# Side-chain replacements in a nanobody designed against CBR-GLRX-22

The target is the *Caenorhabditis* protein CBR-GLRX-22, or possibly one domain of it. The binding site spans helices, strands and loops, and mixes hydrophobic and charged side chains.

Target sequence: MGGASSTPPKPTLSEHSKKIAEEVKEHAVVLYTKDGCGYCVKAKNELYEDGIHYTEKNLNTVAKVFPDPQEYIKGLMDLTRQRTVPQIFICGKFVGGYTELNALRPNLAKILETCSVDHGETLRREFTSKI

Starting nanobody (VHH): QVQLVESGGGLVQAGGSLRLSCAASGITSDDVRNGWYRQAPGKERELVAGIILIYGVAYYADSVKGRFTISRDNAKNTVYLQMNSLKPEDTAVYYCAAIDYSGVPIEYWGQGTQVTVSS

Structure prediction before any mutation:
Amino acid sequence: MGGASSTPPKPTLSEHSKKIAEEVKEHAVVLYTKDGCGYCVKAKNELYEDGIHYTEKNLNTVAKVFPDPQEYIKGLMDLTRQRTVPQIFICGKFVGGYTELNALRPNLAKILETCSVDHGETLRREFTSKI
Amino acid sequence: QVQLVESGGGLVQAGGSLRLSCAASGITSDDVRNGWYRQAPGKERELVAGIILIYGVAYYADSVKGRFTISRDNAKNTVYLQMNSLKPEDTAVYYCAAIDYSGVPIEYWGQGTQVTVSS
């Protein structure tokens, strides 16, 4: 009976997904990108214009260090439930792609000021205005 | 158990308005993305509008920007989509969705409600 799959079981996260979830907490703003991605360029330009530091993780490069590059990419996509780039994390939380970043723009600097309090740890080394 | 129940669909003339509702139960986290998606016959499902709850920020597809407004009544756990200046190309099944990111990400979808805009 196919009823067991009519409400899919909760997905489990791979080891790649779990490591990515920890990695994105190390920086205030993390972007996952690909070569030739126009919305990735728009996202980076917007952050640059606003003086906001970000860490870029280009999937064409970072996935190559793994013996299973497609499983790494799947791990990211399972964590975010988004198949397109950019995939943007703010204060360790997934916010979406360019559309969502653009919507957050008026409030982003204020949101970033509060990141370390919410997580019980500080990402201020990456967030500091000295960068 | 999480349930999303849409209502408010129907037939409306071009230029008219409708308000869709999505009553949610069973979601207790603020780390949630609520959204409305639509699918016309023969087309892929597409984003219409969404809210990132932890920031209270709404976002919209370009095709509906300025005409549609998404909002949330936190006391009722209900998300609304106010659709103004409706066009025949807005005809679709509209789905409410929630993605709960508080643990392992889980997507929840409603059953859909038909919106038909006559010319």
């Amino acid at each position: 009976m196919g009823g067991a799959s009519s409400t899919p079981p909760k997905p489990t996260l791979s080891e790649h997904s779990k490591k990515i979830a920890e990695e994105v907490k190390e920086h205030a703003v993390v972007l996952y990108t690909k070569d030739g991605c126009g919305y990735c360029v728009k996202a980076k330009n917007e952050l640059y214009e606003d003086g906001i530091h970000y860490t870029e993780k280009n999937l064409n490069t970072v996935a190559k260090v793994f013996p299973d590059p497609q499983e790494y990419i799947k791990g990211l996509m399972d964590l975010t439930r988004q198949r397109t780039v950019p995939q943007i994390f703010i204060c360790g939380k997934f916010v979406g792609g360019y559309t969502e970043l653009n919507a957050l723009r008026p409030n982003l600097a204020k949101i970033l000021e509060t990141c370390s309090v919410d997580h019980g740890e500080t990402l201020r080394r990456e967030f500091t205005s000295k960068i | 158990q999480v349930q999303l129940v849409e209502s408010g669909g129907g037939l409306v003339q071009a230029g008219g308005s409708l308000r869709l509702s999505c009553a949610a139960s069973g979601i207790t986290s603020d780390d949630v993305r609520n959204g409305w998606y639509r699918q016309a016959p023969g087309k892929e499902r597409e984003l219409v509008a969404g809210i990132i709850l932890i920031y209270g920020v709404a976002y919209y597809a370009d095709s509906v920007k300025g005409r549609f407004t998404i909002s949330r009544d936190n006391a009722k756990n209900t998300v609304y989509l106010q659709m103004n200046s409706l066009k025949p190309e807005d005809t679709a099944v509209y789905y409410c969705a929630a993605i709960d990111y508080s643990g392992v990400p889980i997507e929840y979808w409603g059953q859909g409600t038909q919106v038909t805009v006559s010319s």

Numbering runs sequentially along each chain, without an antibody numbering scheme. All structures and binding effects described here are predicted by computation; none has been measured experimentally.

Initially, the binder's CDR1 meets target Lys93, Phe94, Val95 and Glu100. CDR2 lies mainly against the helical surface around target Leu104, while CDR3 reaches target Leu13, Thr80 and Arg81. Each variant is compared with its parent, the best design up to that point.

## 1. CDR2 position 54

The replacement p.Ile54Leu ranks better than the starting design and becomes the parent. Binder Ile54 packs against target Lys93, whereas leucine only grazes it. Moving the branch away from the backbone may suit the loop, but the contacts do not explain the gain.

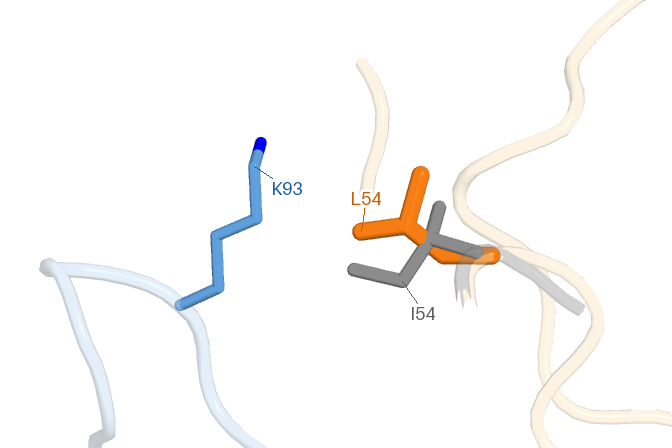
The p.Ile54Leu site beside target Lys93, with the old side chain gray, the new one orange and target residues blue. Here and below, any dashes link polar atoms that lie close in one sampled model; the description keeps to bonds found in a majority of the models.

## 2. CDR3 position 104

With p.Val104Ile the predicted effect is neutral, and the parent stays. Both side chains rest on target Pro11 and Leu13, so the extra carbon seems to add little at this hydrophobic patch.

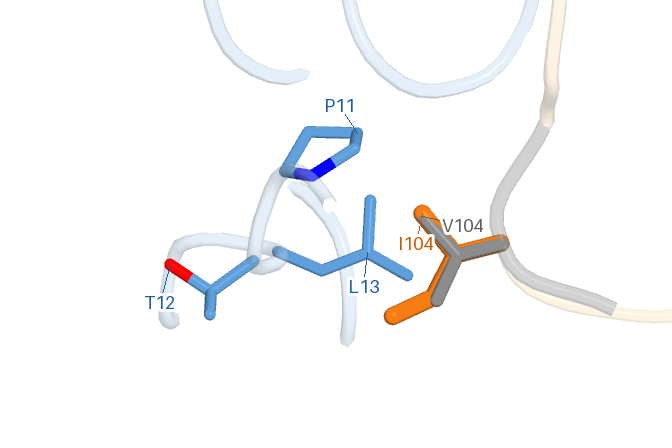
The p.Val104Ile site with target Pro11, Thr12 and Leu13.

## 3. CDR1 and CDR3

The variant p.Asp31Thr/p.Tyr101Leu/p.Pro105Asn ranks far worse and cannot be placed reliably on the target. In the parent, binder Asp31 forms a salt bridge with target Lys93. Binder Tyr101 hydrogen-bonds to the target's Thr80 backbone and packs on Thr80 and Phe94, while binder Pro105 contacts target Leu13, Leu79 and Arg81. A charge, an aromatic ring and a backbone restraint disappear together, so their effects cannot be separated.

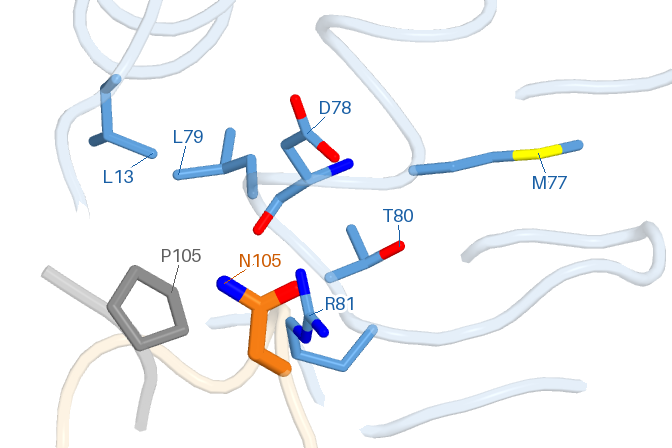
The p.Pro105Asn site, overlaid on the parent's pose, near target Leu13, Leu79 and Arg81.

## 4. CDR1 and CDR2

For p.Arg33Lys/p.Ile52Leu/p.Val57Ala the predicted effect is positive, and all three replacements are carried forward. The pose shifts. Binder Lys33 keeps the salt bridge to target Glu100 and also packs against it. Binder Leu52 adds target Val95 to its existing partners, Glu100 and Leu104. Binder Ala57 still touches target Ala103 and Leu104, and binder Tyr59 now reaches Ala103 too. Fuller nonpolar packing around a preserved charge pair may account for the gain, although no replacement is isolated.

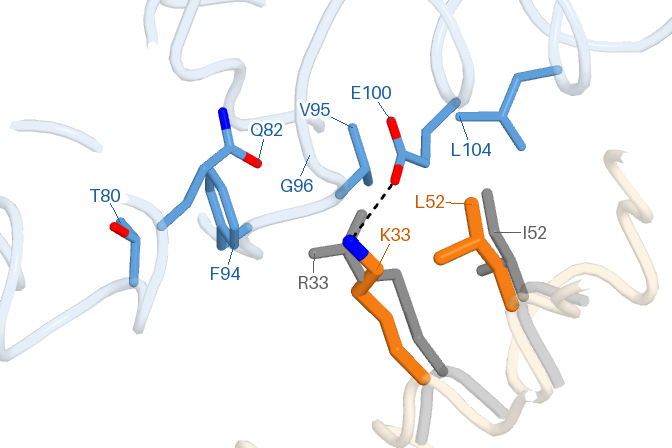
The p.Arg33Lys and p.Ile52Leu sites with target Val95, Glu100 and Leu104.

## 5. CDR2 and CDR3

The variant p.Leu52Met/p.Tyr55Leu/p.Val104Ser ranks worse and is dropped. Binder Met52 keeps the partners of leucine, but Leu55 exchanges target Ile111 for Phe127 while retaining Leu104, and the polar Ser104 loses target Pro11. In the shifted pose, binder residues 54 and 57 also leave the target. Reduced hydrophobic coverage plausibly outweighs new contacts from binder Lys33 and Glu107.

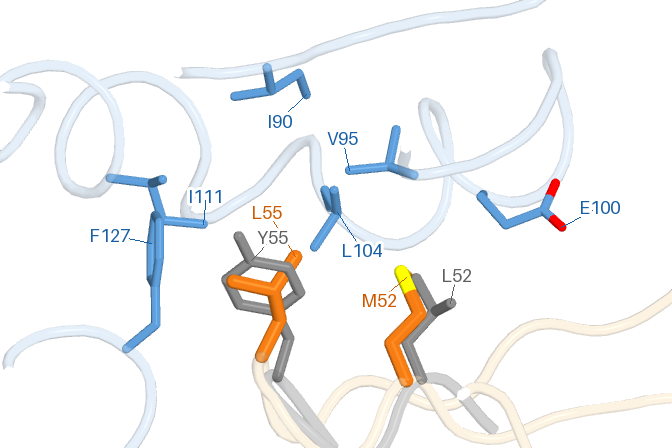
The p.Tyr55Leu and p.Leu52Met sites with target Val95, Leu104, Ile111 and Phe127.

## 6. CDR2 and CDR3

The predicted effect of p.Leu52Pro/p.Tyr101Leu/p.Pro105Arg is strongly negative, with no dependable pose. The binder again loses the Tyr101 ring and hydroxyl. Proline may distort CDR2, and arginine would put a positive charge near target Arg81; any of these could contribute.

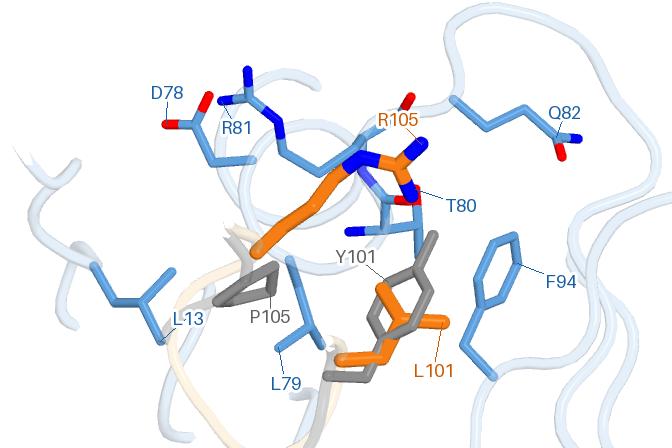
The p.Pro105Arg and p.Tyr101Leu sites, overlaid on the parent's pose, near target Thr80, Arg81 and Phe94.

## 7. CDR1 and CDR3

Combining p.Lys33His/p.Val104Met/p.Pro105Ile gives a variant that ranks far worse. As the pose shifts, binder His33 contacts target Phe94 and Val95 but forms no salt bridge with Glu100, consistent with its shorter, mostly neutral side chain. Binder Met104 has no stable partner, and Ile105 retains only target Arg81. Both the charge pair and the packing around target Leu13 are lost, along with some CDR2 contacts.

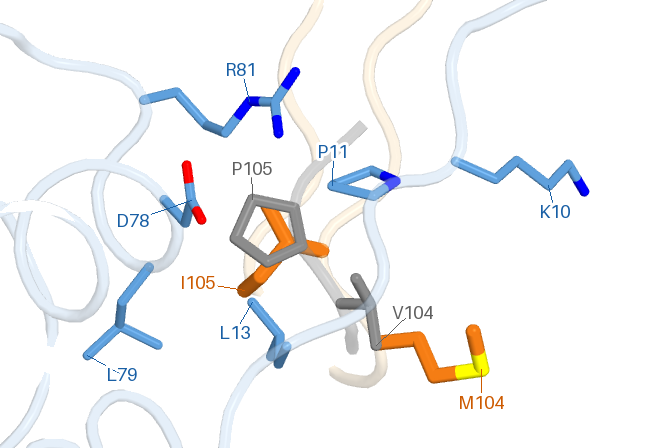
The p.Pro105Ile and p.Val104Met sites with target Pro11, Leu13, Leu79 and Arg81.

## 8. CDR3 position 101

On its own, p.Tyr101Ala has a large negative predicted effect. Alanine loses the hydrogen bond and packing at target Thr80 and scarcely reaches Phe94. The pose moves, separating binder Ile99 from target Arg81 and binder Pro105 from target Leu13. The tyrosine therefore appears to position its neighbours as well as make its own contacts.

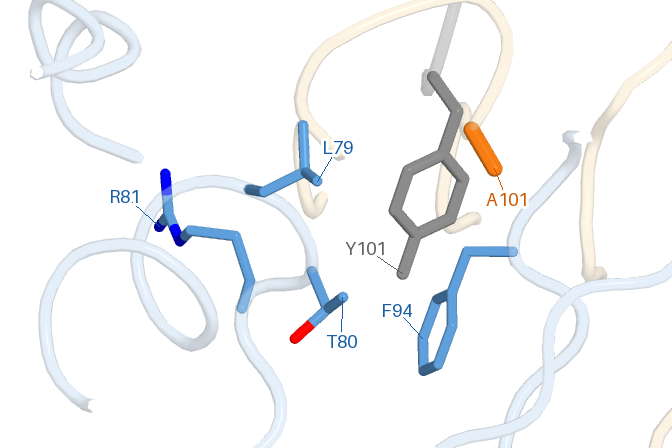
The p.Tyr101Ala site with target Thr80, Arg81 and Phe94.

## 9. CDR2 and CDR3

The variant p.Tyr59Val/p.Tyr101Ser/p.Tyr108Thr ranks far worse, and its placement is uncertain. In the parent, binder Tyr59 covers target Thr99, Glu100 and Ala103, while Tyr108 has no lasting contact. Serine keeps a hydroxyl at position 101 but is probably too short to stand in for tyrosine; the other replacements may add to the loss.

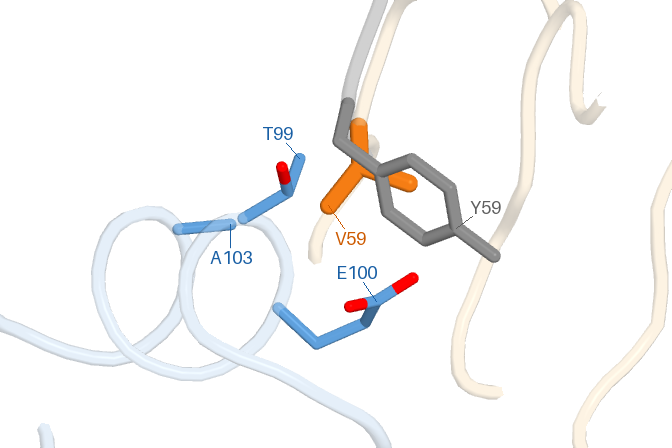
The p.Tyr59Val site with target Thr99, Glu100 and Ala103.

## 10. CDR2 and CDR3

With p.Leu52Phe/p.Ile99Gly/p.Tyr101Phe the predicted effect is strongly negative. Binder Phe52 loses target Val95, and Gly99 has no side chain to lay against target Arg81. Binder Phe101, lacking the hydroxyl, leaves target Thr80 and Phe94 for Val95. The altered pose also breaks the salt bridge between binder Lys33 and target Glu100. An aromatic ring at 101 is insufficient in this combination.

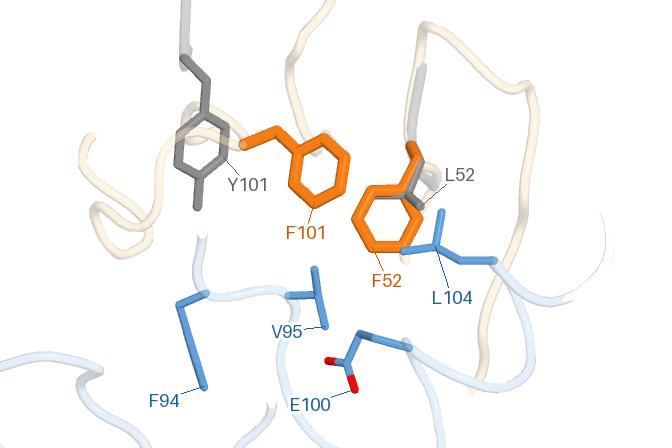
The p.Tyr101Phe and p.Leu52Phe sites near target Phe94, Val95 and Leu104, with the parent overlaid on the new pose.

## 11. CDR3 position 101

The single replacement p.Tyr101Gln ranks worse. Glutamine hydrogen-bonds to the backbone of target Phe94 instead of Thr80 and loses the ring's packing. Binder Ile99 also leaves target Arg81. A flexible polar side chain apparently cannot match tyrosine's combination of flat surface and well-placed hydroxyl.

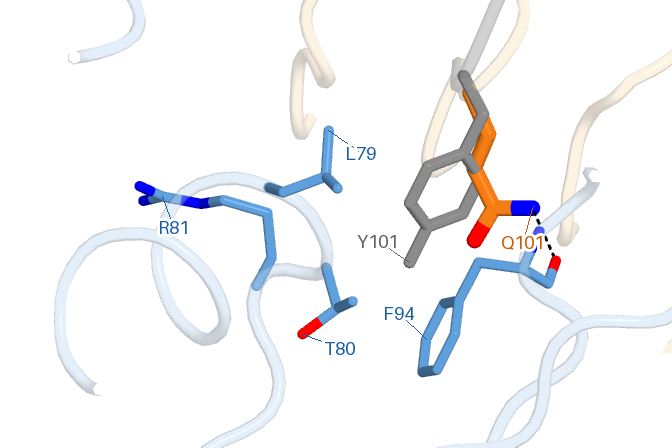
The p.Tyr101Gln site with target Thr80, Arg81 and Phe94.

## 12. CDR2 and CDR3

The variant p.Tyr59Trp/p.Tyr101Ser/p.Glu107Asp ranks far worse and yields no trustworthy complex. Tryptophan adds bulk beside the target helix, and aspartate shortens the binder side chain that pairs with target Arg81. Losing binder Tyr101 could suffice to explain the result, so neither of those changes can be judged separately.

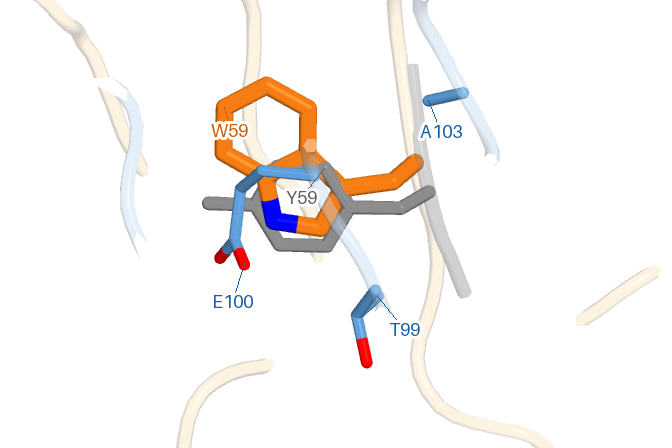
The p.Tyr59Trp site with target Thr99, Glu100 and Ala103.

## 13. CDR2 and CDR3

For p.Leu54Ser/p.Tyr55Asp/p.Tyr108Trp the predicted effect is strongly negative, and the binding mode is unresolved. The parent's Leu54 rests on target Lys93 and its Tyr55 on target Leu104 and Ile111. Small polar or charged residues probably suit these nonpolar contacts poorly. Binder position 108 has no persistent contact in the parent, though an indirect effect remains possible.

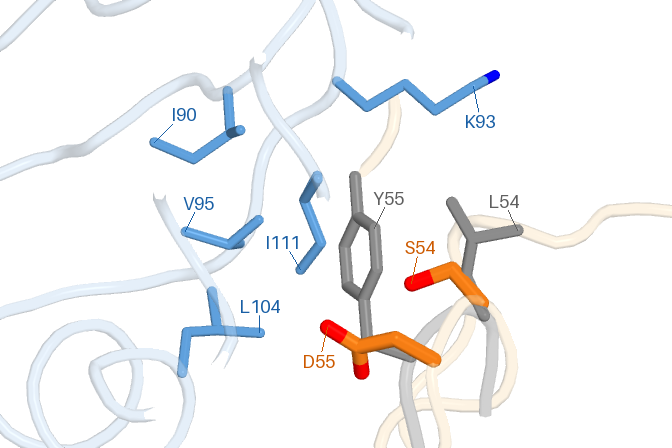
The p.Tyr55Asp and p.Leu54Ser sites, overlaid on the parent's pose, near target Lys93, Leu104 and Ile111.

## 14. All three CDRs

The variant p.Lys33Arg/p.Leu52Ile/p.Ile106Tyr, which restores two starting residues, ranks far worse. Binder Arg33 keeps the salt bridge to target Glu100 and bonds to the Val95 backbone, but packing from position 33 on Glu100 and from 52 on Val95 disappears. Binder Tyr106 extends from target Lys10 to Pro8 and Pro11. The result is consistent with a preference for Lys33 and Leu52, although the contacts do not readily explain so large a drop.

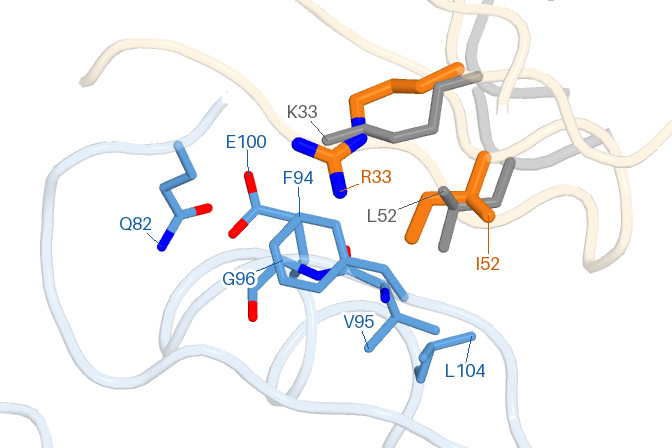
The p.Lys33Arg and p.Leu52Ile sites with target Val95, Glu100 and Leu104.

## 15. CDR3 positions 105, 106 and 108

The predicted effect of p.Pro105Leu/p.Ile106Val/p.Tyr108Leu is negative. Binder Leu105 keeps target Arg81 but loses Leu13 and Leu79, Val106 loses target Lys10, and position 108 remains out of contact. The pose shifts, and binder Val104 also leaves target Leu13. As with isoleucine at 105, hydrophobicity does not preserve proline's contacts, suggesting that its ring helps shape the loop.

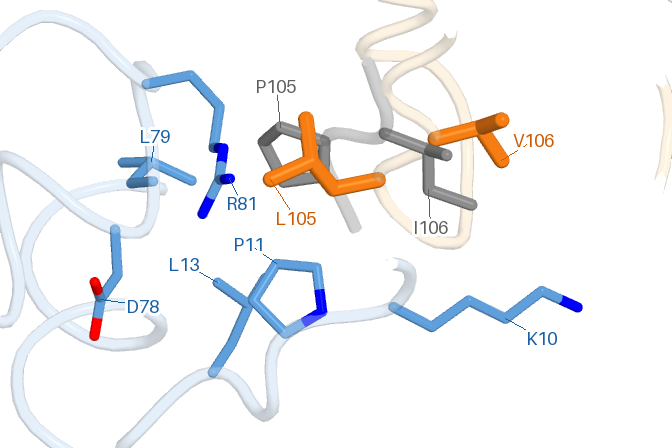
The p.Pro105Leu and p.Ile106Val sites with target Lys10, Leu13, Leu79 and Arg81.

## 16. CDR1 and CDR2

The variant p.Asn34Ile/p.Gly56Asp/p.Ala57Val ranks better and becomes the parent. Binder positions 34 and 56 make no consistent target contact before or after, and the restored Val57 touches target Ala103 and Leu104, as alanine does. Binder Lys33 gains a hydrogen bond to the target's Val95 backbone and binder Glu107 packs on target Arg81, while binder Tyr59 loses Ala103. Those same gains occur in variants that rank worse, so the contacts leave this improvement unexplained; loop conformation may be involved.

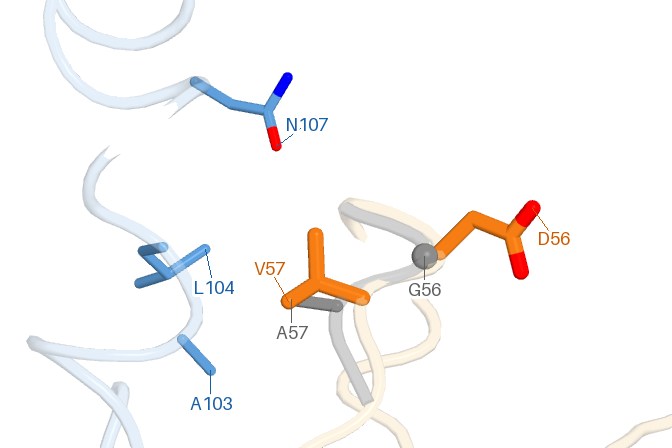
The p.Ala57Val and p.Gly56Asp sites with target Ala103, Leu104 and Asn107.

## 17. CDR1 position 31

The replacement p.Asp31Tyr ranks about level with the parent and is not retained. Tyrosine trades the salt bridge with target Lys93 for packing against that lysine and a hydrogen bond to the target's Phe94 backbone. The two arrangements seem roughly equivalent.

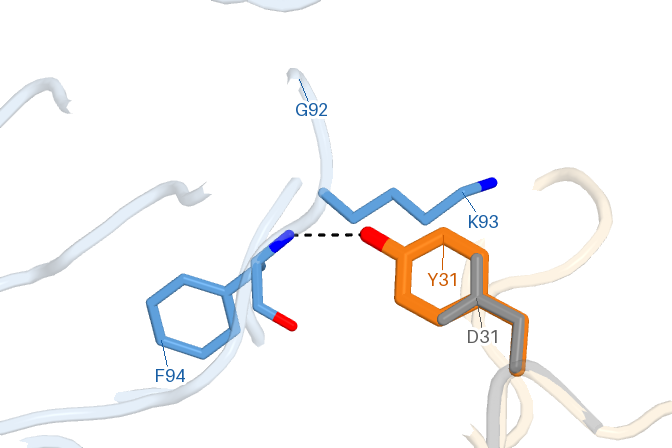
The p.Asp31Tyr site with target Gly92, Lys93 and Phe94.

## The resulting design and what the target favors

The best design is variant 16, which carries p.Arg33Lys/p.Asn34Ile/p.Ile52Leu/p.Ile54Leu/p.Gly56Asp relative to the start. It ranks far better than the starting nanobody, and its interface is predicted with confidence.

Final sequence: QVQLVESGGGLVQAGGSLRLSCAASGITSDDVKIGWYRQAPGKERELVAGILLLYDVAYYADSVKGRFTISRDNAKNTVYLQMNSLKPEDTAVYYCAAIDYSGVPIEYWGQGTQVTVSS

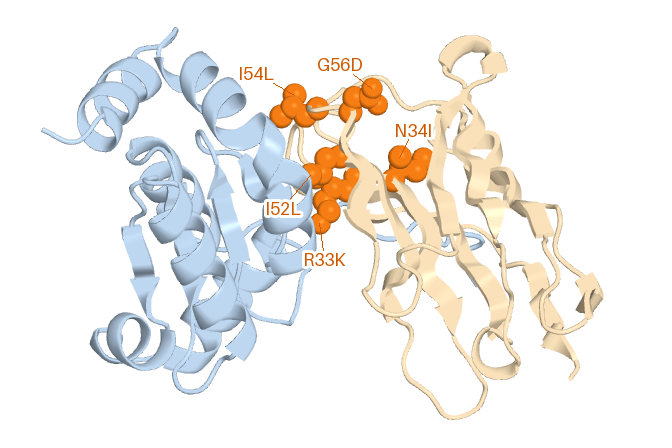
The final complex, with the target pale blue, the binder pale orange and side chains that differ from the start as orange spheres.

The predictions most clearly favor tyrosine at binder position 101, where it spans target Thr80 and Phe94 and bonds to the Thr80 backbone. They also favor Pro105 against target Leu13, Leu79 and Arg81, though that evidence comes only from combined replacements. Nearby, valine or isoleucine at binder 104 suits target Pro11 and Leu13, while binder Ile99 and the acidic Glu107 engage target Arg81.

Across the rest of the site, the favored arrangement pairs binder Lys33 with target Glu100. Binder Leu52, Tyr55, Val57 and Tyr59 cover the largely nonpolar surface from target Val95 through Ala103 and Leu104 to Ile111. Beside target Lys93, leucine is preferred to isoleucine at binder 54, and position 31 accepts aspartate or tyrosine.

The predictions argue against replacing binder Tyr101 or Pro105, removing the positive charge at 33, or putting small polar residues on the hydrophobic patches. An added contact alone is no assurance of stronger predicted binding.